Biochemist: The target is an Sm-like domain containing protein: MATNLKLIRLISGEELMSEVTAETDTVISIKNPVRVVLMPNKVDPKTPTVGFAPWVEFSEEKDFTIHKAHVIVTMKPVQEFINQYNSMFGGIVSVPTTKLIIPGM

The starting design is a 94-residue minibinder: DRELFEDAKRFFKKIQKRYEEGESFEEAMISALEELKDELGISDRAYKILKKYFKKTANIFLNTYKMFKSREDDEDVASFFVNEFLRVFKKLFQ

Predicted complex (target, then binder):
């Protein structure tokens, strides 16, 4: 489960959702960033559909550092965004997979 | 470019068909990419780069596909994926 999840608005206009792993006066370090995409709902424009898209295309790196001069704001995501993000990057759901090994069985 | 846009459309339609026929989204993306490579003559180097990208990102795209399909018109869903694939194709082929 990712912890310390934030929404991050960049000066480019992009909005990212990411785990924040470190923060200094000048930089913010993030892990597994994705772009937040909103699709207007034609029936109810007040409740757009939330999706995610890749931010980094051609790198296998998962960790990045952004200079704060390029960050407009960081925000706490609502729980729905947290749940959706964790469905993509959450570890193995803890299924009770241990059958107890009873000696002599 | 119009040719790249049509390529992205074809790619998405192949993915969607394969996924709806029972392949995992990752399998659908990779198989669709292989078909597209043959049709367009994409170099082995470009194919390997795209394969790696789509394997890494399949879960992100699947999450959004499921969310959008449940709430949005098919045309709007297709437009999103086509534009995302076009974005990647432009970076690789321009």
């Amino acid at each position: 489960m990712a912890t310390n999840l934030k929404l991050i608005r960049l000066i480019s206009g992009e909005e990212l959702m990411s785990e924040v792993t470190a923060e200094t006066d000048t930089v913010i370090s993030i892990k597994n960033p994705v772009r937040v995409v909103l699709m207007p709902n034609k029936v109810d424009p007040k409740t757009p559909t939330v999706g995610f898209a890749p931010w980094v295309e051609f790198s296998e790196e998962k960790d990045f550092t952004i200079h704060k001069a390029h960050v407009i704001v960081t925000m706490k995501p609502v729980q729905e965004f947290i749940n959706q993000y964790n469905s993509m990057f959450g570890g193995i759901v803890s299924v009770p997979t241990t059958k107890l090994i009873i000696p002599g069985m | 470019d119009r040719e790249l846009f049509e390529d992205a459309k074809r790619f998405f339609k192949k993915i969607q068909k394969r996924y709806e026929e029972g392949e995992s989204f990752e399998e659908a993306m990779i198989s669709a990419l292989e078909e597209l490579k043959d049709e367009l003559g994409i170099s082995d180097r470009a194919y390997k780069i795209l394969k790696k990208y789509f394997k890494k990102t399949a879960n992100i795209f699947l999450n959004t596909y499921k969310m959008f399909k449940s709430r949005e018109d098919d045309e709007d869903v297709a437009s999103f994926f086509v534009n995302e694939f076009l974005r990647v194709f432009k970076k690789l082929f321009q």

How does it sit?

Structural biologist: Binder helices 3 and 4 lie against the target's strands and loops, with binder I60 nestled among target V34, F52, A53, P54, M88 and F89. Every structure and outcome here is computed, not measured.

Biochemist: Binder K56 hydrogen-bonds to the backbone of target V56 and S59; binder F68 rests on target M39, T49 and G51. Does K56N/F68L compromise recognition?

Structural biologist: No, predicted recognition is unaffected. The asparagine loses those bonds and the leucine keeps only target M39, so those contacts appear dispensable here.

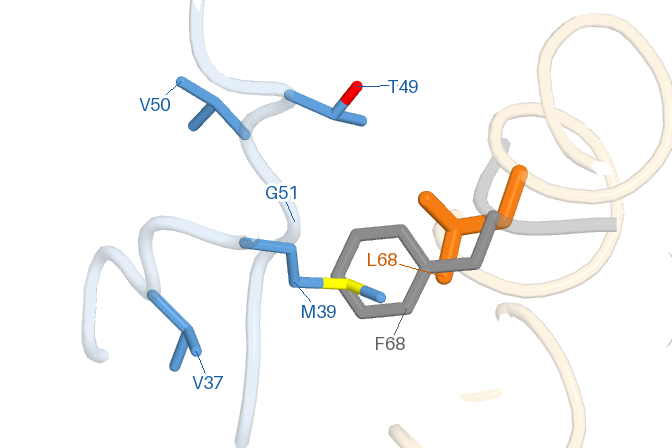
F68L near target M39, T49 and G51, with the old side chain gray, the new one orange and target residues blue. Each close-up shows one of several predicted models, with close polar atoms joined by dashes; the description keeps to bonds found in a majority of the models.

Biochemist: Would ordering K56L/I60V/E84Q give me a better binder? Besides K56 and I60, it replaces binder E84, which salt-bridges target R35.

Structural biologist: No, a far worse one is predicted. The leucine cannot bond to the backbone, the shorter valine loses target F89, and the glutamine offers R35 only a neutral hydrogen bond. Any could contribute.

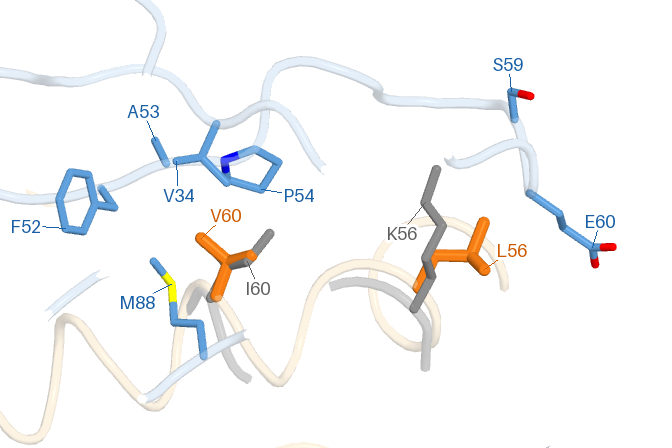
I60V and K56L near target F52, P54, E60 and M88.

Biochemist: Binder F80 lies against target V37. Verdict on F80Y/E84D?

Structural biologist: Highly detrimental, in the model. The tyrosine bonds to target F52's backbone and the aspartate keeps the salt bridge, but binder T64 and F68 lose target G51, perhaps through shifted packing.

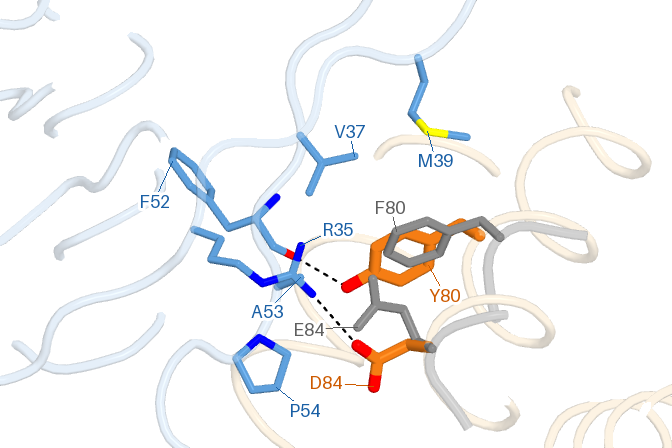
F80Y and E84D near target R35, V37 and F52.

Biochemist: Binder N63 hydrogen-bonds to target Q84 and S87 and touches M88. Predict the consequence of K56I/N63T for engagement.

Structural biologist: Probably weaker engagement. The isoleucine leans on target E60, the threonine on target F52 and M88. That packing may not repay the hydrogen bonds both positions lose.

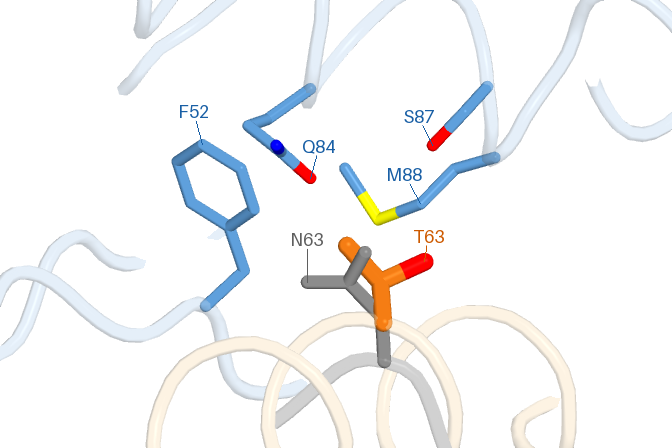
N63T near target F52, Q84, S87 and M88.

Biochemist: Binder F61 touches target P54, and F68 sits by target G51. Would F61M/F68Y bind better or worse than the running best?

Structural biologist: Far worse, by prediction. The methionine keeps P54, the tyrosine loses G51, and binder R71 and E72 lose contacts. Leucine also lost G51 without penalty, so the added hydroxyl may instead be disturbing its neighbours.

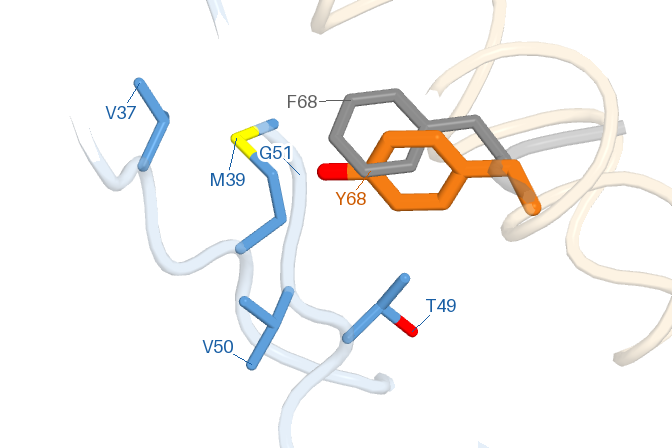
F68Y near target M39, T49 and G51.

Biochemist: Binder T57 and F61 both meet target P54. Does T57Q/F61Y reduce affinity?

Structural biologist: Yes, predicted affinity falls sharply. Both still touch P54, while binder K56 shifts its backbone bonding toward target E60 and E61. Larger side chains may crowd the proline.

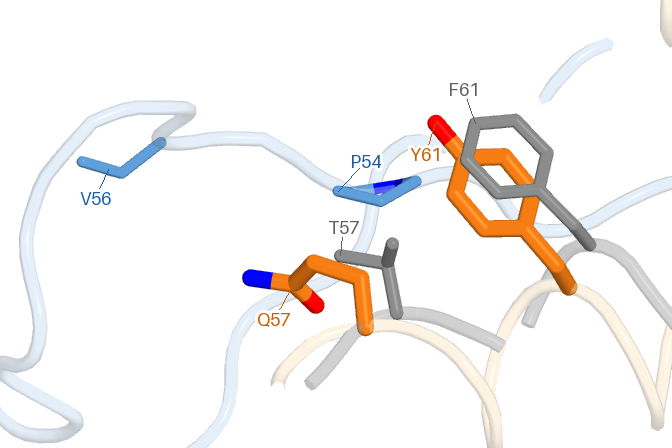
T57Q and F61Y near target P54 and V56.

Biochemist: Binder E84 pairs with target R35; binder K91 pairs with target E57 and lies on F58. Does E84N/K91Y compromise recognition?

Structural biologist: Yes, severely, as predicted. The complex is too uncertain to read contacts from, though removing two complementary charges is a plausible cause.

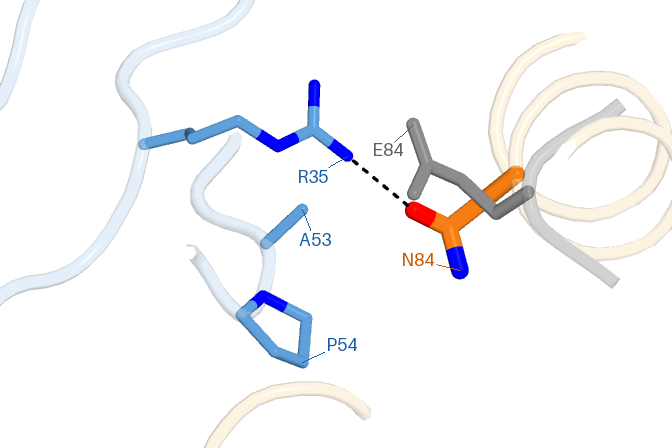
E84N near target R35, A53 and P54.

Biochemist: Binder R87, like K91, salt-bridges target E57, but sits near the positive target R35. Would ordering R87M/K91I give me a better binder?

Structural biologist: No, expect a worse one. The methionine grazes R35 and the isoleucine keeps only target F58. Losing both salt bridges probably outweighs any relief from repulsion.

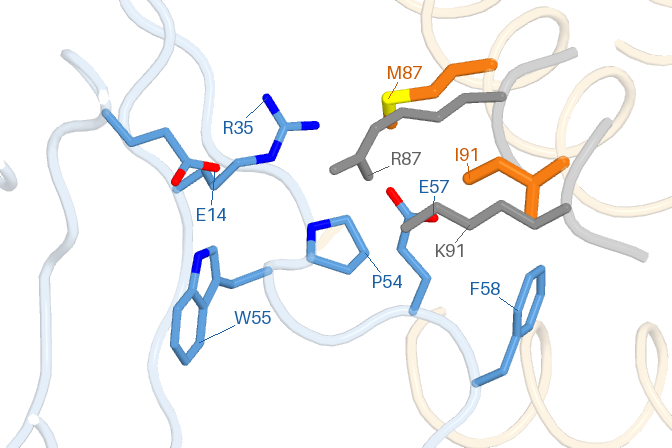
K91I and R87M near target R35, E57 and F58.

Biochemist: Binder K52 pairs with target E60, and binder Y53 covers target P54 and E57. Verdict on K52Y/Y53R?

Structural biologist: Predicted to be highly detrimental. The new tyrosine finds no stable partner and the arginine moves to target F58. Losing a ring against the proline, a favourable pairing, may matter.

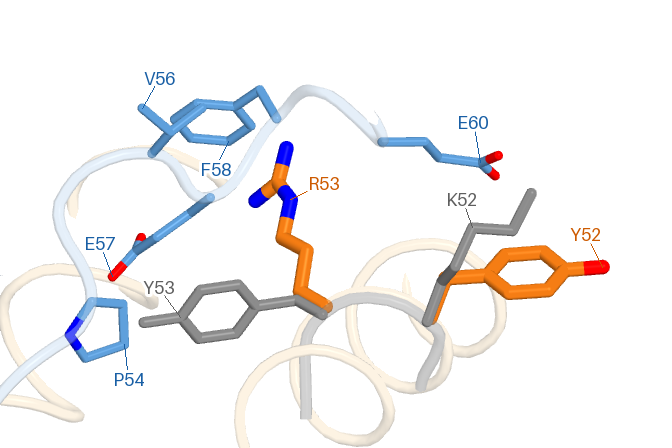
Y53R and K52Y near target P54, E57, F58 and E60.

Biochemist: Binder K56 bonds to the target backbone, and binder R71 touches target T49. Predict the consequence of K56R/R71A.

Structural biologist: Probably stronger engagement, making this the running best. The arginine bonds to the backbone of target V56, E57 and S59, while the alanine still touches T49. Guanidinium's multiple donors plausibly suit this loop, though trimming R71 could also help.

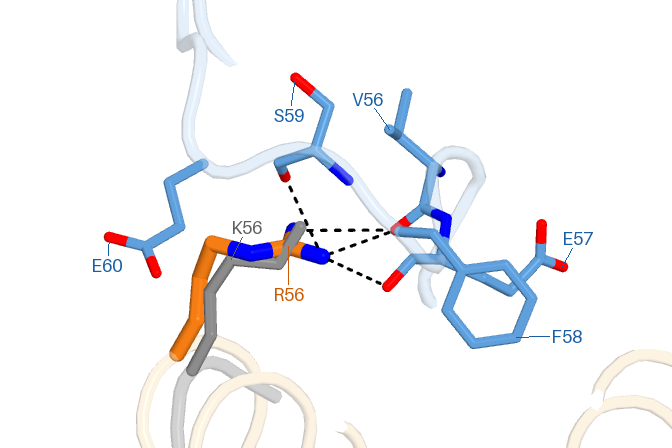
K56R near target V56, E57 and S59.

Biochemist: Binder K52 still pairs with target E60, and binder D73 now only grazes target K42. Would K52R/D73N bind better or worse?

Structural biologist: Neither; about the same is predicted. The arginine preserves the salt bridge and the asparagine settles against K42, but binder A71 and E72 lose contacts, possibly offsetting that. We keep the running best.

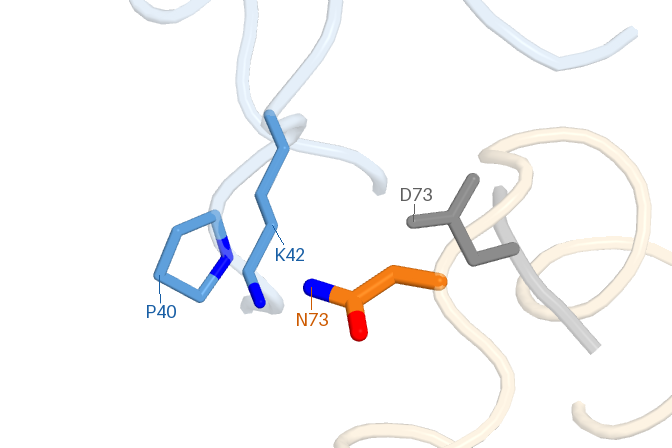
D73N near target P40 and K42.

Biochemist: Binder V77 brushes target M39, and E84 still pairs with target R35. Does V77M/E84S reduce affinity?

Structural biologist: Yes, modelled affinity decreases. The methionine makes no lasting contact and the serine hardly reaches R35, so the missing salt bridge is a likely culprit.

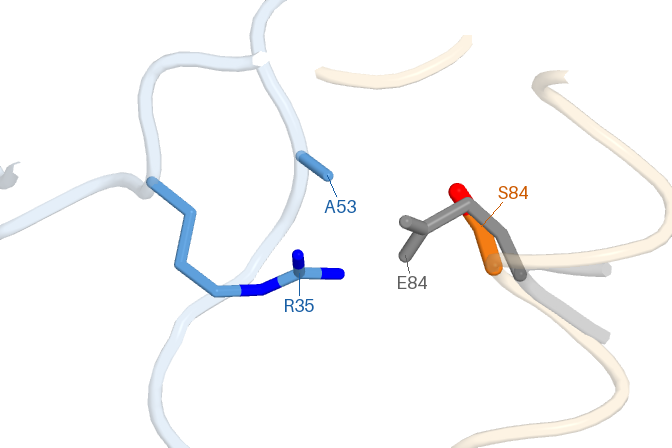
E84S near target R35 and A53.

Biochemist: Binder T64 bonds to target F52's backbone; binder D76 touches target M39 and pairs with K42. Does T64S/D76G compromise recognition?

Structural biologist: No, predicted recognition improves, and both carry forward. The serine keeps the bond, while the glycine gives up the salt bridge. Binder M67 gains target F52, and binder D73 gains target N41 and T49. Smaller residues may let their neighbours settle closer.

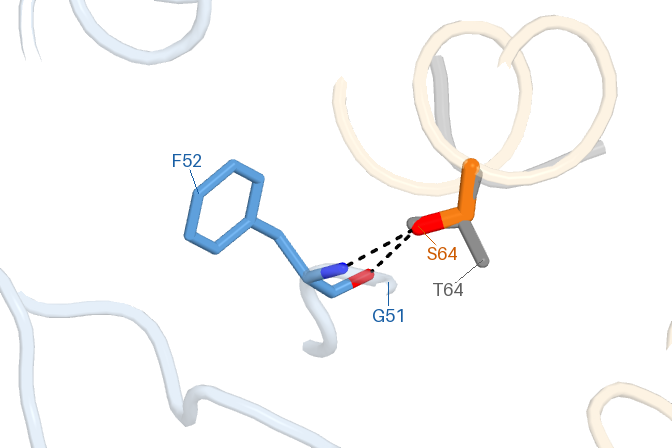
T64S near target G51 and F52.

Biochemist: Binder R56 holds the target's loop backbone, and K91 meets target E57 and F58. Would ordering R56Y/K91Y give me a better binder?

Structural biologist: No, a far worse one is expected. Tyrosine 56 bonds to target E60 instead, and tyrosine 91 keeps only F58. This acidic loop seems to prefer positive partners.

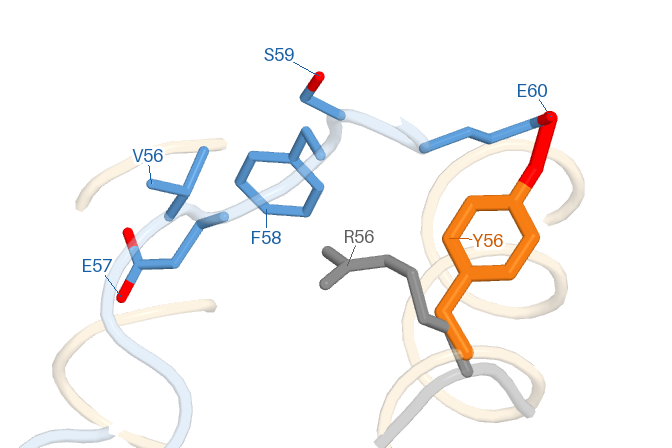
R56Y near target V56, E57, S59 and E60.

Biochemist: Binder F61 touches target P54; binder D73 touches target N41 and bonds to T49. Verdict on F61N/D73N?

Structural biologist: Neutral in the model, so neither is kept. Asparagine 61 nearly leaves P54, while asparagine 73 adds a bond to target P40's backbone. These may cancel, or both matter little.

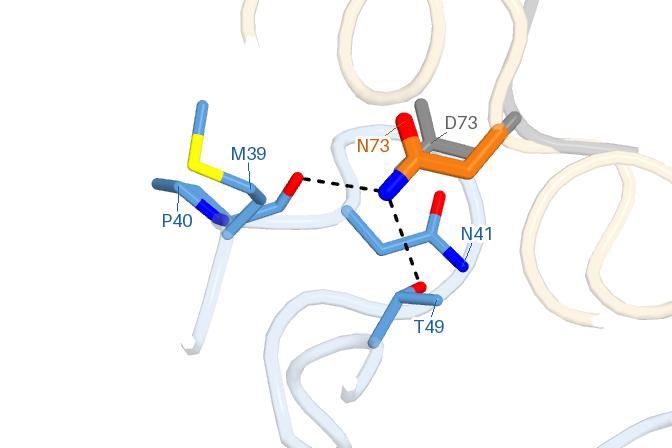
D73N near target P40, N41 and T49.

Biochemist: Binder T57 touches target P54, N63 bonds to target Q84 and S87, and D73 to target T49. Predict the consequence of T57S/N63V/D73N.

Structural biologist: Probably stronger engagement, giving a new running best. The serine eases off P54, the valine nestles against target Q84, M88 and V93, and the asparagine again bonds to target P40. Valine plausibly suits that largely nonpolar patch, but its contribution isn't isolated.

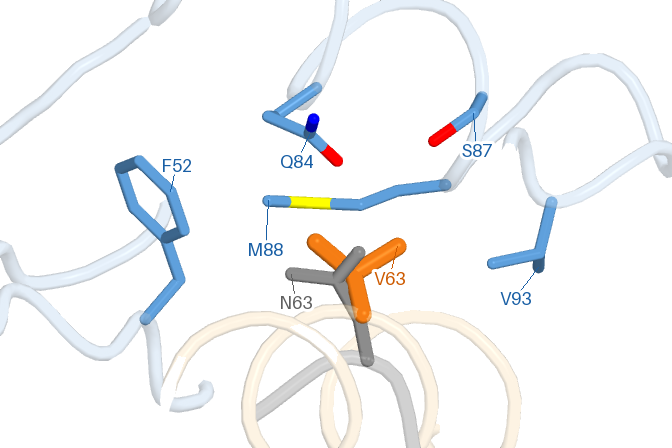
N63V near target Q84, M88 and V93.

Biochemist: Binder N59 lies on target M88 and V93, and binder K66 on that same valine. Would N59Q/K66R bind better or worse?

Structural biologist: About the same, by prediction, so the running best stands. Both lose V93, but the glutamine bonds to target S87's backbone, perhaps an even trade.

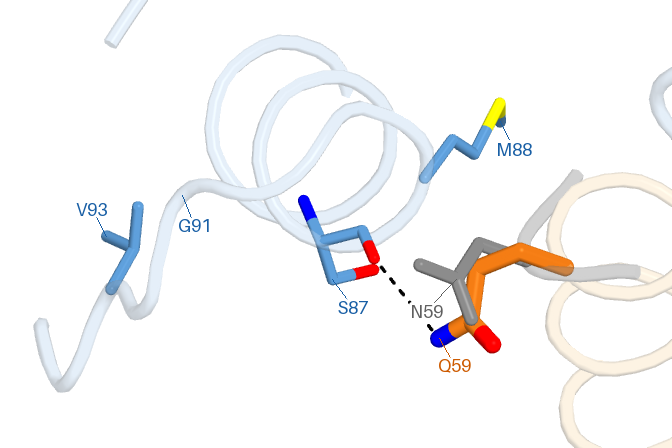
N59Q near target S87, M88 and V93.

Biochemist: Binder K17 has no stable target contact, V63 sits by target M88 and V93, and N73 bonds to target P40. Does K17E/V63N/N73D reduce affinity?

Structural biologist: Yes, computed affinity drops. Position 63 regains its hydrogen bonds but loses V93, and aspartate cannot donate the bond to P40. That supports the valine and asparagine jointly, although K17E, still without contacts, could act indirectly.

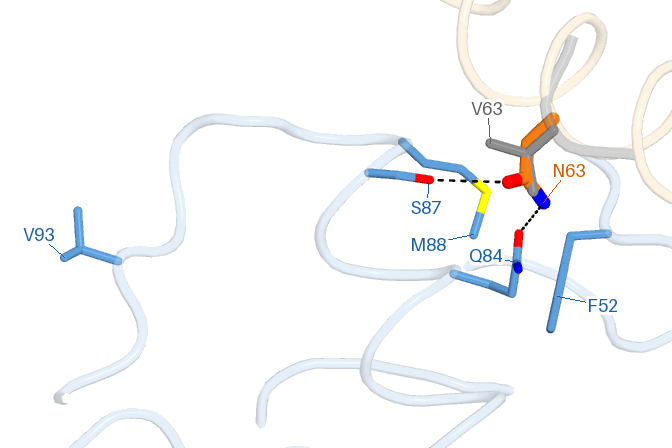
V63N near target Q84, S87, M88 and V93.

Biochemist: Binder I60 fills its hydrophobic pocket, N73 bonds to target P40 and T49, and binder E75 pairs with target K42. Does I60Y/N73Y/E75Y compromise recognition?

Structural biologist: Yes, predicted recognition suffers badly. Tyrosine 60 loses target F52, tyrosine 73 loses the T49 bond, and tyrosine 75 loses the salt bridge. The pocket may also fit such a large ring poorly.

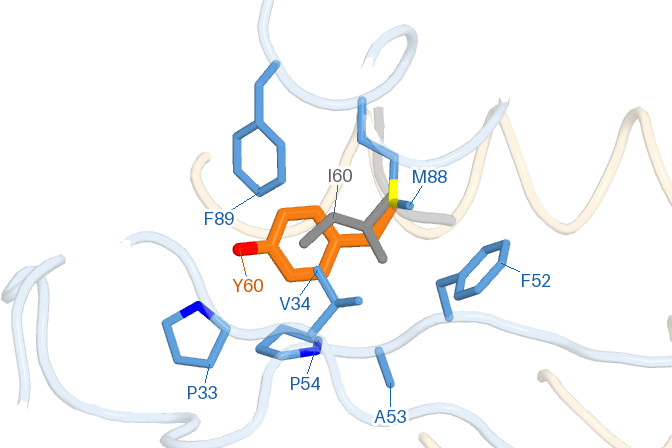
I60Y near target V34, F52, M88 and F89.

Biochemist: Which design is best overall?

Structural biologist: The one carrying K56R/T57S/N63V/T64S/R71A/D73N/D76G, predicted to bind far better than the start, with a confidently modelled interface.

Its sequence is: DRELFEDAKRFFKKIQKRYEEGESFEEAMISALEELKDELGISDRAYKILKKYFKRSANIFLVSYKMFKSAENDEGVASFFVNEFLRVFKKLFQ

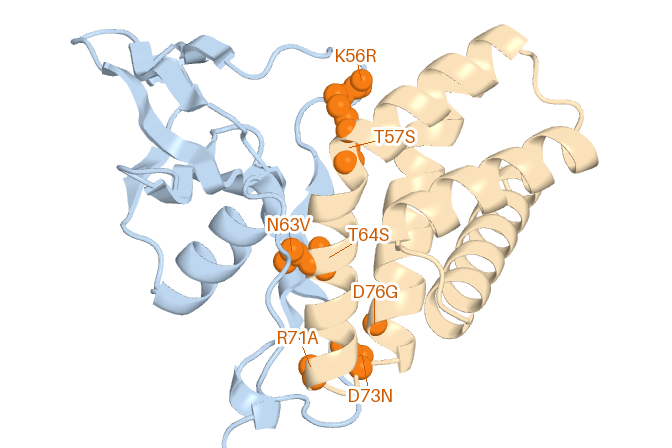
The final complex, with the target pale blue, the binder pale orange and side chains that differ from the start as orange spheres.

Biochemist: What does this target want from a binder?

Structural biologist: Substitutions always came in groups, so single-position preferences are inferences. The predictions favor a hydrophobic centre: binder I60 in the pocket around target F52 and M88, V63 beside it, Y53 on target P54, and F80 against the target strands. They favor small side chains at binder 57, 64, 71 and 76, with serine 64 and asparagine 73 bonding to the target backbone.

Around that centre, they favor complementary charge: binder R56, R87 and K91 facing the acidic loop at target E57, and binder E84 facing target R35. Avoid stripping those charges, shortening E84, resizing I60 or adding bulk near target P54. Every variant that introduced a tyrosine was predicted to bind far worse.